# Mutating a nanobody against very short patch repair endonuclease

A tryptophan on a helix, in contact with several nanobody side chains at once, is the landmark of this site on the very short patch repair endonuclease of Chryseolinea soli. All structures and binding effects described here are computed estimates that experiments would have to confirm.

Target sequence: MDTVTKEKRSWMMSRVGPKNTAPERILSRLLRKNKIRYRKHLKSLPGTPDFTLSELRTVIFVHGCFWHGHKNCKYYKLPDTNSVFWKQKVEANRLRDRTKSRVLKKAGWRVVTVWQCQLRKSEFLDKLFTKLTSE

Starting nanobody: QVQLVESGGGLVQAGGSLRLSCVVSGSVSDIILMGWYRQAPGKQRELVAAIDGFGETAYVDSVKGRFTISKDNAKKTVYLQMNSLKPEDTADYFCNLLAYNGGYRDVWGQGTQVTVSS

Predicted structure:
């Protein structure tokens, strides 16, 4: 795989706006290919999950590794400039993520988190599909 | 070698608008975060707005509702739309890129001056 291909994929990782990002389109394609029904950004559920798989009683959150503080990930490094702001912002996001997950689990949903870095790995996508359909 | 070139600064009256552009040239992969920072005379450089690879954004309180950060992947460009400009927004504006390619790379542009007259 050449460097130009990686560079283009990095730049094209997201689209304008907060919804229907490139990572979400990758996951949408996987779900459709495997005939898994889903709703995107269902506002009637706590936290507005990126994907709701009602037949599997499962919600999926797709997280950017920097923004949601994916520990031990190369895509998670706090900028040196304004570090207090960034630390507080990421910690607030992580708290919000935990709260959303807790509420949804109490409501009987299986909560699956998919990180930005995981969507680049075909092995992960295969394992994710197996996990979703085997339970 | 990655370079950032800012443009779009200038003199504008209070209440006016400007759109800053930051063009990324050279080879770069795995961009983690891009942002706009500003530095007024006698002050330290401060964050204005940032956008990550997923398109999620953050703004400091003083610019929320007035400034919008966005990107165009095809043009390798990040924008800062600045509306309802105030004299307090007068500063040098710098584009910043944080990326990972076998190591972390923190790249800064040379800046573009924004002057808001009352």
């Amino acid at each position: 795989m050449d460097t130009v291909t990686k560079e283009k994929r990095s730049w094209m990782m997201s689209r304008v706006g907060p919804k229907n990002t490139a990572p979400e389109r990758i996951l949408s394609r996987l779900l459709r290919k495997n005939k898994i029904r889903y709703r995107k950004h269902l506002k009637s559920l706590p936290g507005t999950p990126d994907f709701t798989l009602s037949e599997l009683r499962t919600v999926i959150f797709v997280h950017g590794c920097f923004w949601h503080g994916h520990k031990n990930c190369k895509y998670y490094k706090l900028p040196d400039t304004n570090s207090v702001f960034w630390k507080q912002k990421v910690e607030a996001n992580r708290l919000r993520d935990r709260t959303k997950s807790r509420v949804l689990k109490k409501a009987g949903w299986r909560v699956v988190t998919v990180w930005q870095c995981q969507l680049r790995k075909s092995e992960f996508l295969d394992k994710l599909f197996t996990k979703l359909t085997s339970e | 070698q990655v370079q950032l070139v800012e443009s779009g600064g200038g003199l504008v009256q209070a209440g006016g608008s400007l759109r800053l552009s930051c063009v990324v040239s050279g080879s770069v992969s795995d961009i983690i975060l891009m942002g706009w920072y500003r530095q007024a005379p006698g002050k330290q450089r401060e964050l204005v707005a940032a956008i990550d690879g997923f398109g999620e954004t953050a703004y400091v309180d003083s610019v929320k509702g007035r400034f919008t950060i966005s990107k165009d992947n095809a043009k390798k460009t990040v924008y800062l739309q600045m509306n309802s400009l105030k004299p307090e927004d007068t500063a040098d504006y710098f584009c910043n890129l944080l990326a990972y390619n076998g190591g972390y790379r923190d790249v800064w542009g040379q800046g573009t001056q924004v002057t808001v007259s009352s």

Numbering is sequential along each chain and follows no antibody scheme. At the start, that tryptophan, W86, meets the binder's L33, L47, A50 and A58. Around it, the target offers the aromatic F66, W67 and F85 and a loop bearing K74, Y75 and K77. Every mutation is in the binder, and each candidate is made from the running best, initially the starting nanobody.

1. In CDR1, L33 rests against the target's F66, P79 and W86. Does L33F improve binding? No, it is predicted to make binding worse. Phenylalanine reaches the same three residues, but the binder's E56 loses its hydrogen bond to target W67. The larger ring may fit this aromatic cluster less comfortably.

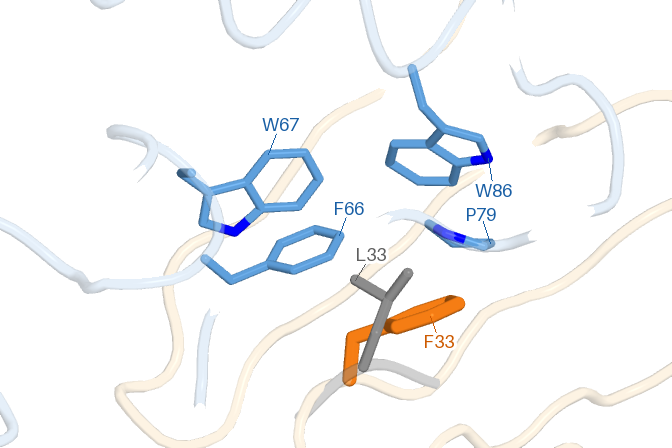
L33F is shown with the old side chain in gray, the new one in orange, and target F66, W67, P79 and W86 in blue. Dashes in these pictures mark polar contacts in a single prediction; the description keeps to bonds found in a majority of the models.

2. In CDR1, S27 and S29 graze the target's N-terminal region, D30 bonds with its S10, Y75 and R120, and L33 sits in the aromatic cluster. Would S27A+S29A+D30N+L33P bind more weakly than the running best, or more strongly? More weakly, the prediction says. The binder shifts, N30 has no stable partner, and P33 keeps only target F66. Losing the D30 salt bridge and the leucine's packing could each contribute.

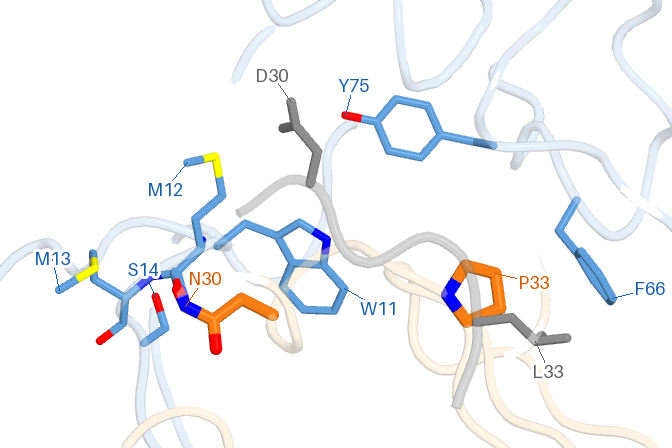
D30N and L33P appear near target W11, S14, F66 and Y75, with the old binder overlaid on the new pose.

3. In CDR2, D52 and E56 touch target W67, while in CDR3, Y100 touches target K74 and Y104 both K74 and K77. Should D52V+E56D+Y100F+Y104T go into affinity maturation? It is optional, since predicted binding seems unaffected, and the running best stays. Hydrogen bonds to W67 and the K74 backbone disappear, while V52 adds contact with target F66, so gains and losses may cancel.

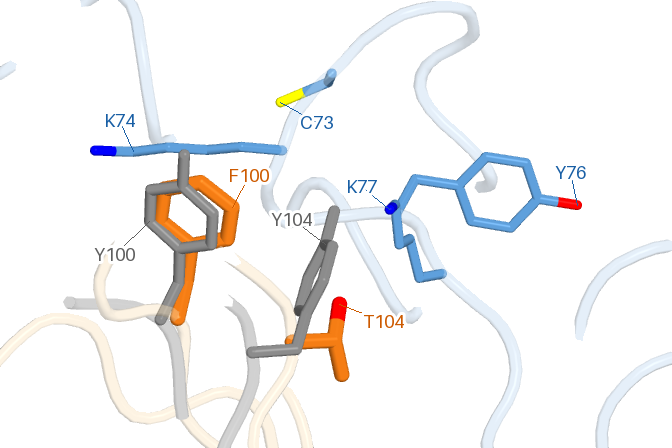
Y104T and Y100F are shown beside target C73, K74, Y76 and K77.

4. The small A50 of CDR2 lies against target W86. Does the A50I variant still hold onto the target as well as before? No, it is predicted to hold on far less well. No reliable bound arrangement emerges, which suggests that the space beside W86 takes a methyl group but not a branched side chain.

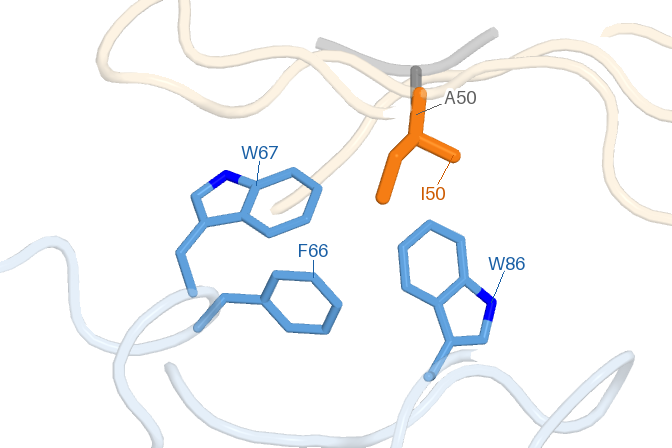
A50I is shown with target F66, W67 and W86.

5. In CDR3, L98 leans on target K77. Does L98P improve binding? No, computed binding is much worse. The binder cannot be placed with confidence. Proline restricts the backbone and removes a hydrogen-bond donor, so it may distort the base of CDR3.

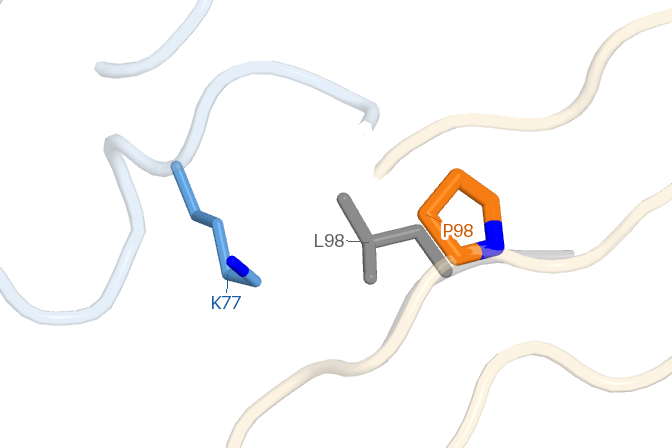
L98P is shown near target K77, with the variant overlaid on the earlier pose.

6. Binder S29 grazes target E7 and S10, D52 and E56 meet target W67, and Y104 lies along target K74 and K77. Would S29D+D52Q+E56M+Y104N bind more weakly or more strongly? More weakly, by prediction. Q52 and M56 still touch W67 and N104 keeps K77, but the hydrogen bonds to W67 and K74 are gone. Candidate 3 loses those too at no evident cost, so they do not fully explain the decline.

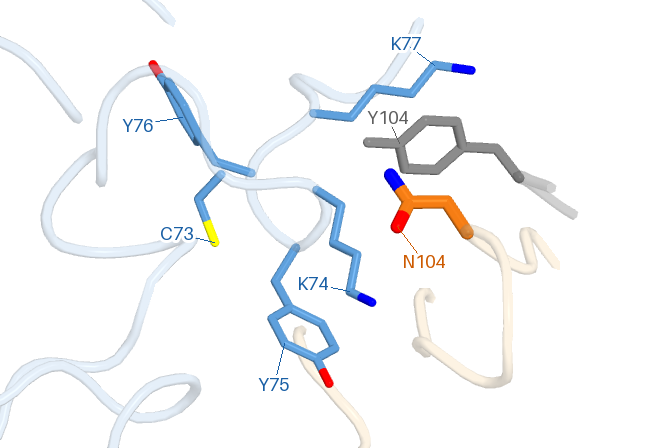
Y104N is shown beside the target stretch from C73 to K77.

7. Binder L98 has target K77 as its only steady partner. Should L98R go into affinity maturation? Yes, it seems to boost predicted binding, and it becomes the running best. R98 hydrogen-bonds to the K77 backbone and lies against target P79. Arginine's reach and polar tip probably gain more than its closeness to the positive lysine costs.

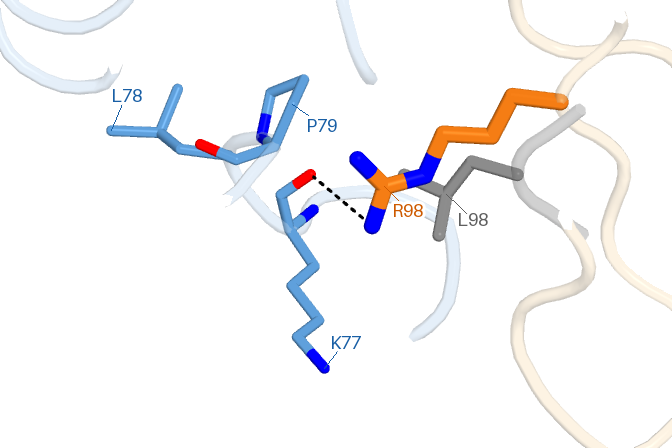
L98R is shown with target K77, L78 and P79.

8. Binder D30 touches target Y75 and forms a salt bridge with R120, while binder A50 faces W86. Does D30M+A50I hold on as well as the running best? No, its modelled hold is far weaker. No dependable complex is found. A50I does similar damage alone, so the effect of removing the salt bridge cannot be read here.

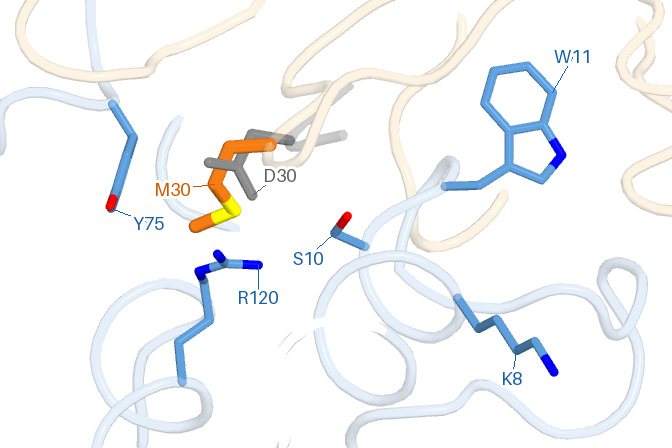
D30M is shown among target K8, S10, W11, Y75 and R120.

9. Binder I32 touches target F66 and Y75, G53 has no stable partner, A58 meets target W67, F85 and W86, and Y104 now bonds to the target backbone from K74 to K77. Does I32Q+G53S+A58W+Y104E improve binding? No, predicted binding is far worse. The pose is too uncertain to give contacts. A tryptophan at 58 may crowd the cluster, though a more polar residue at 32 or the lost tyrosine could also matter.

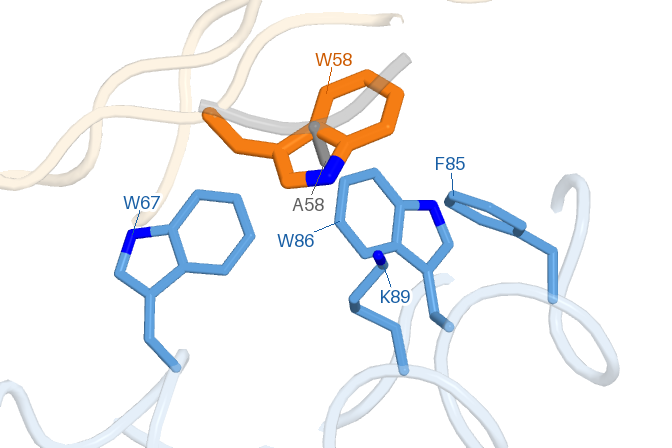
A58W is shown with target W67, F85, W86 and K89.

10. Binder L33 now touches target F66, W67 and W86, and Y104 follows the target's K74 loop. Would L33V+Y104K bind more weakly or more strongly? Much more weakly, according to the model. It yields no trustworthy placement. Valine may be too short to fill the cluster, and lysine may be repelled by the loop's lysines, but neither is tested alone.

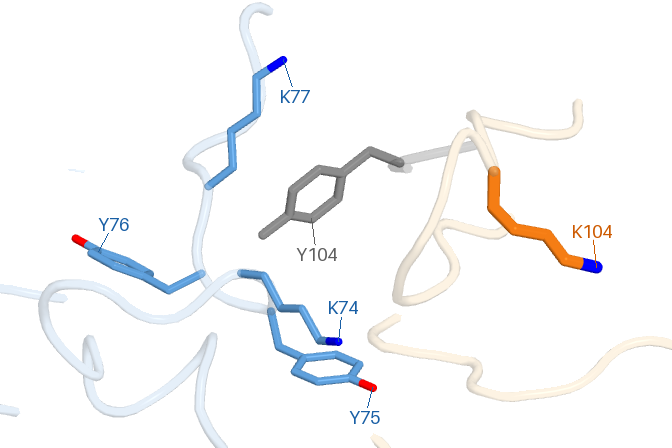
Y104K is shown by target K74 to K77, with the variant overlaid on the earlier pose.

11. Binder E56 rests on target W67, while Y104 lies against target Y75 and K77 and bonds to their loop's backbone. Should E56S+Y104V go into affinity maturation? Yes, computed binding improves, and both mutations join the running best. S56 and V104 keep the packing partners, although the tyrosine's hydrogen bonds go. Binder I31 gains a backbone hydrogen bond to target Q116, and D30 adds packing against R120. The smaller pair may let the binder settle better.

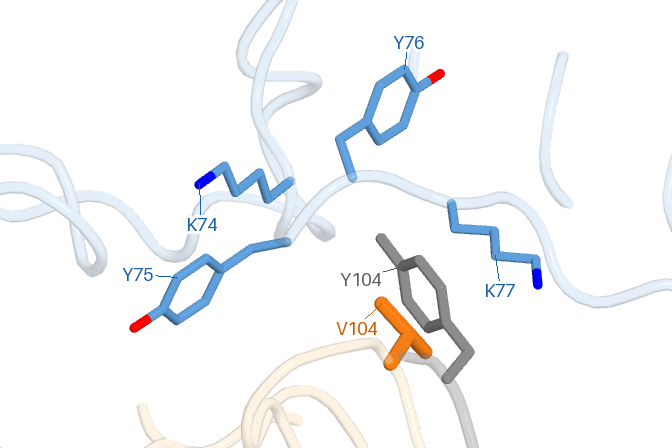
Y104V is shown with target K74, Y75, Y76 and K77.

12. Binder A50 still sits against target W86. Does the A50E variant hold on as well as before? No, it is expected to hold on far less well. E50 still touches W86, while binder D30 loses its packing on target R120. The contacts change little for so large a drop, but together with A50I this suggests a tight space, where burying a charge would add to the cost.

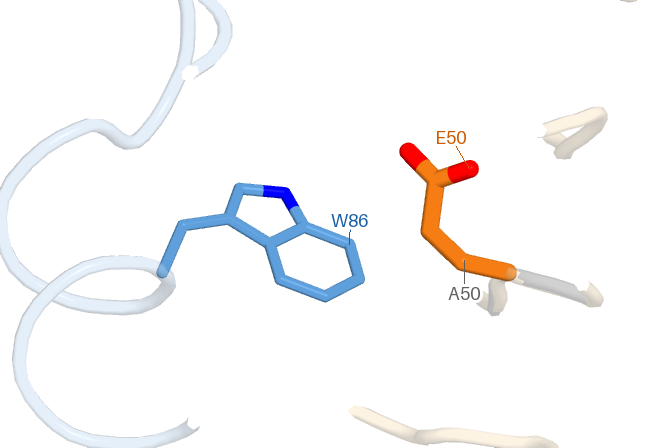
A50E is shown against target W86, with the old binder overlaid on the new pose.

13. Binder A58 touches target W67, F85 and W86, whereas S29, A99 and R105 make no lasting contact. Does S29Q+A58D+A99G+R105L improve binding? Yes, by prediction, and all four enter the running best. In a shifted pose, D58 keeps W67 and F85 and forms a salt bridge with target K89, Q29 reaches target R120, and V104 trades target Y75 and K77 for K74. The new charge pair is a plausible cause, though no variant isolates it.

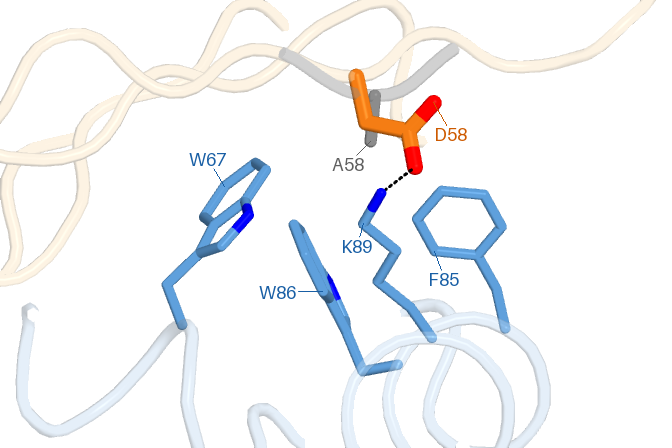
A58D is shown with target W67, F85, W86 and K89.

14. In CDR1, G26 has no steady partner and I31 makes a backbone hydrogen bond to target Q116. Would G26R+I31V bind more weakly or more strongly? Probably neither, as the predictions are roughly equal, and the running best stays. V31 keeps the bond, as expected of a backbone interaction, and R26 finds no partner. Binder Q29 and D30 stop packing on target R120 at little apparent cost.

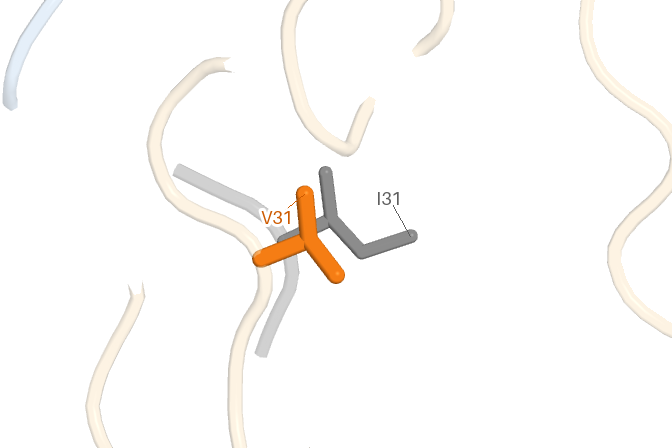
I31V is shown with no target residue near enough to draw.

15. In CDR3, N101 makes no stable contact with the target. Should N101D go into affinity maturation? No, it seems to undermine predicted binding. D101 has no partner either, but the pose moves, binder V104 loses target K74, and binder N73 meets target S14. The effect looks indirect, and the contacts leave its cause unclear.

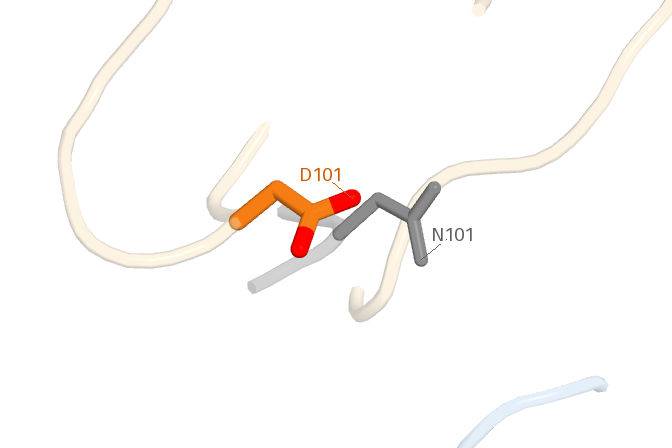
N101D is shown with the old binder overlaid on the new pose and no target residue in drawing range.

16. Binder Q29 touches target R120, S56 touches W67, R98 engages K77 and P79, and Y100 lies on K74 and Y75. Does Q29S+S56M+R98E+Y100F hold on as well as before? No, its computed hold is much weaker. The binder shifts, E98 only grazes K77, S29 loses R120, and D30 lets go of Y75. M56 gains a backbone hydrogen bond to W67, and F100 rests on Y75 and R120. Given candidate 7, losing the arginine probably contributes.

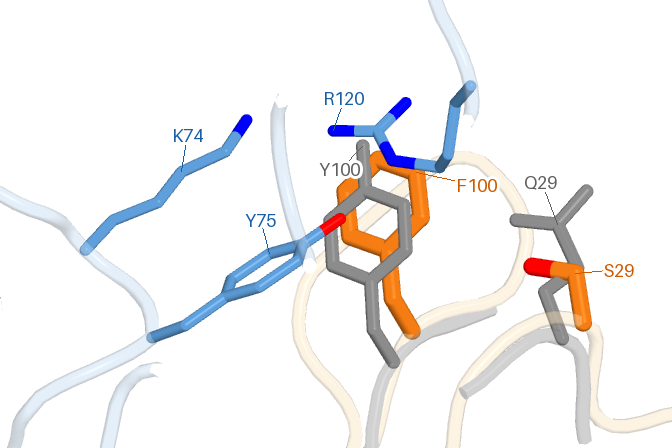
Y100F and Q29S are shown with target K74, Y75 and R120.

17. Binder I31 bonds to target Q116, D52 touches W67, D58 pairs with K89, and R98 holds the K77 backbone. Does I31E+D52A+D58P+R98W improve binding? No, it is predicted to make binding far worse. No convincing bound structure results. Proline cannot make the salt bridge, and tryptophan is unlikely to copy arginine's bond, but the blame cannot be divided.

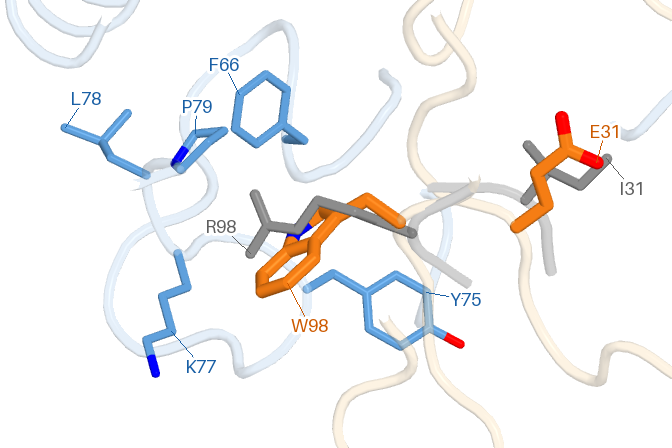
R98W and I31E appear near target F66, Y75, K77 and P79, with the variant overlaid on the earlier pose.

18. Binder D52 and S56 rest on target W67, T57 brushes it, and R98 meets target K77 and P79. Would D52P+S56Q+T57L+R98K bind more weakly or more strongly? Far more weakly, in the model. The binder's position is unresolved. Proline may bend CDR2, and lysine may lack arginine's bonding geometry despite keeping its charge.

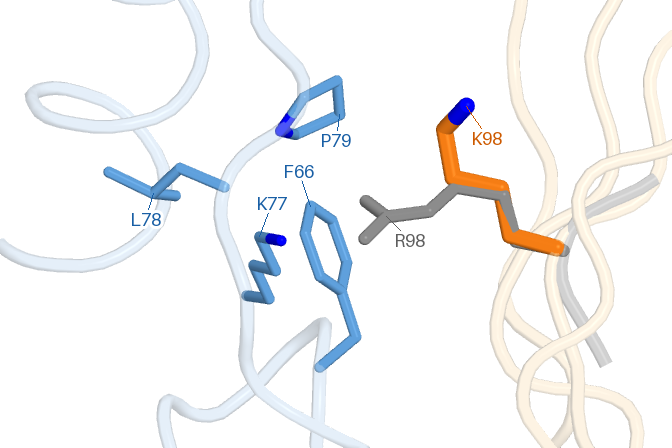
R98K appears near target F66, K77, L78 and P79, with the variant overlaid on the earlier pose.

The best design overall is candidate 13, which carries S29Q+E56S+A58D+L98R+A99G+Y104V+R105L. It is predicted to bind far better than the starting nanobody, with a confidently modelled interface.

Final nanobody: QVQLVESGGGLVQAGGSLRLSCVVSGSVQDIILMGWYRQAPGKQRELVAAIDGFGSTDYVDSVKGRFTISKDNAKKTVYLQMNSLKPEDTADYFCNLRGYNGGVLDVWGQGTQVTVSS

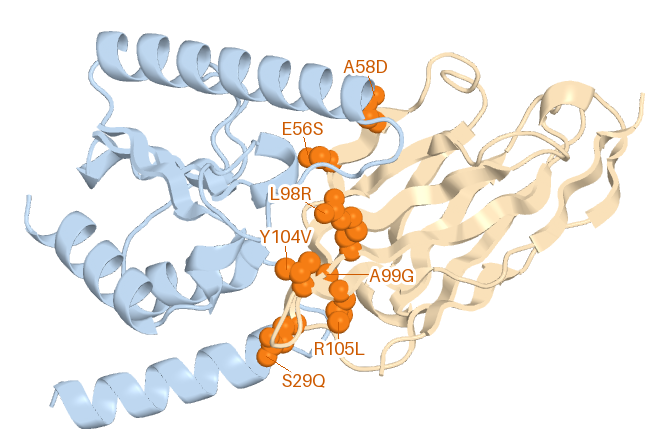
The whole final complex shows the target in pale blue and the binder in pale orange, with side chains that differ from the start as orange spheres.

The predictions favor a close fit around the target's F66, W67, F85 and W86, supplied by the binder's aliphatic I32, L33 and L47 and a very small residue at 50. Binder F54 covers a second patch that includes target P23, V62 and L119, although it is never varied, and neither is L47.

Around this core, they favor well-placed polar groups: arginine at 98 for the target's K77 backbone, aspartate at 30 for Y75 and R120, and aspartate at 58 for K89. Serine at 56, valine at 104 and glutamine at 29 also suit the modelled interface. Of these, only the arginine's benefit is shown by a single mutation.

The predictions argue against larger or charged side chains at 50, phenylalanine at 33, proline at 98 and aspartate at 101. Combinations that replace D30, L33 or R98, or put tryptophan or proline at 58, also fare poorly.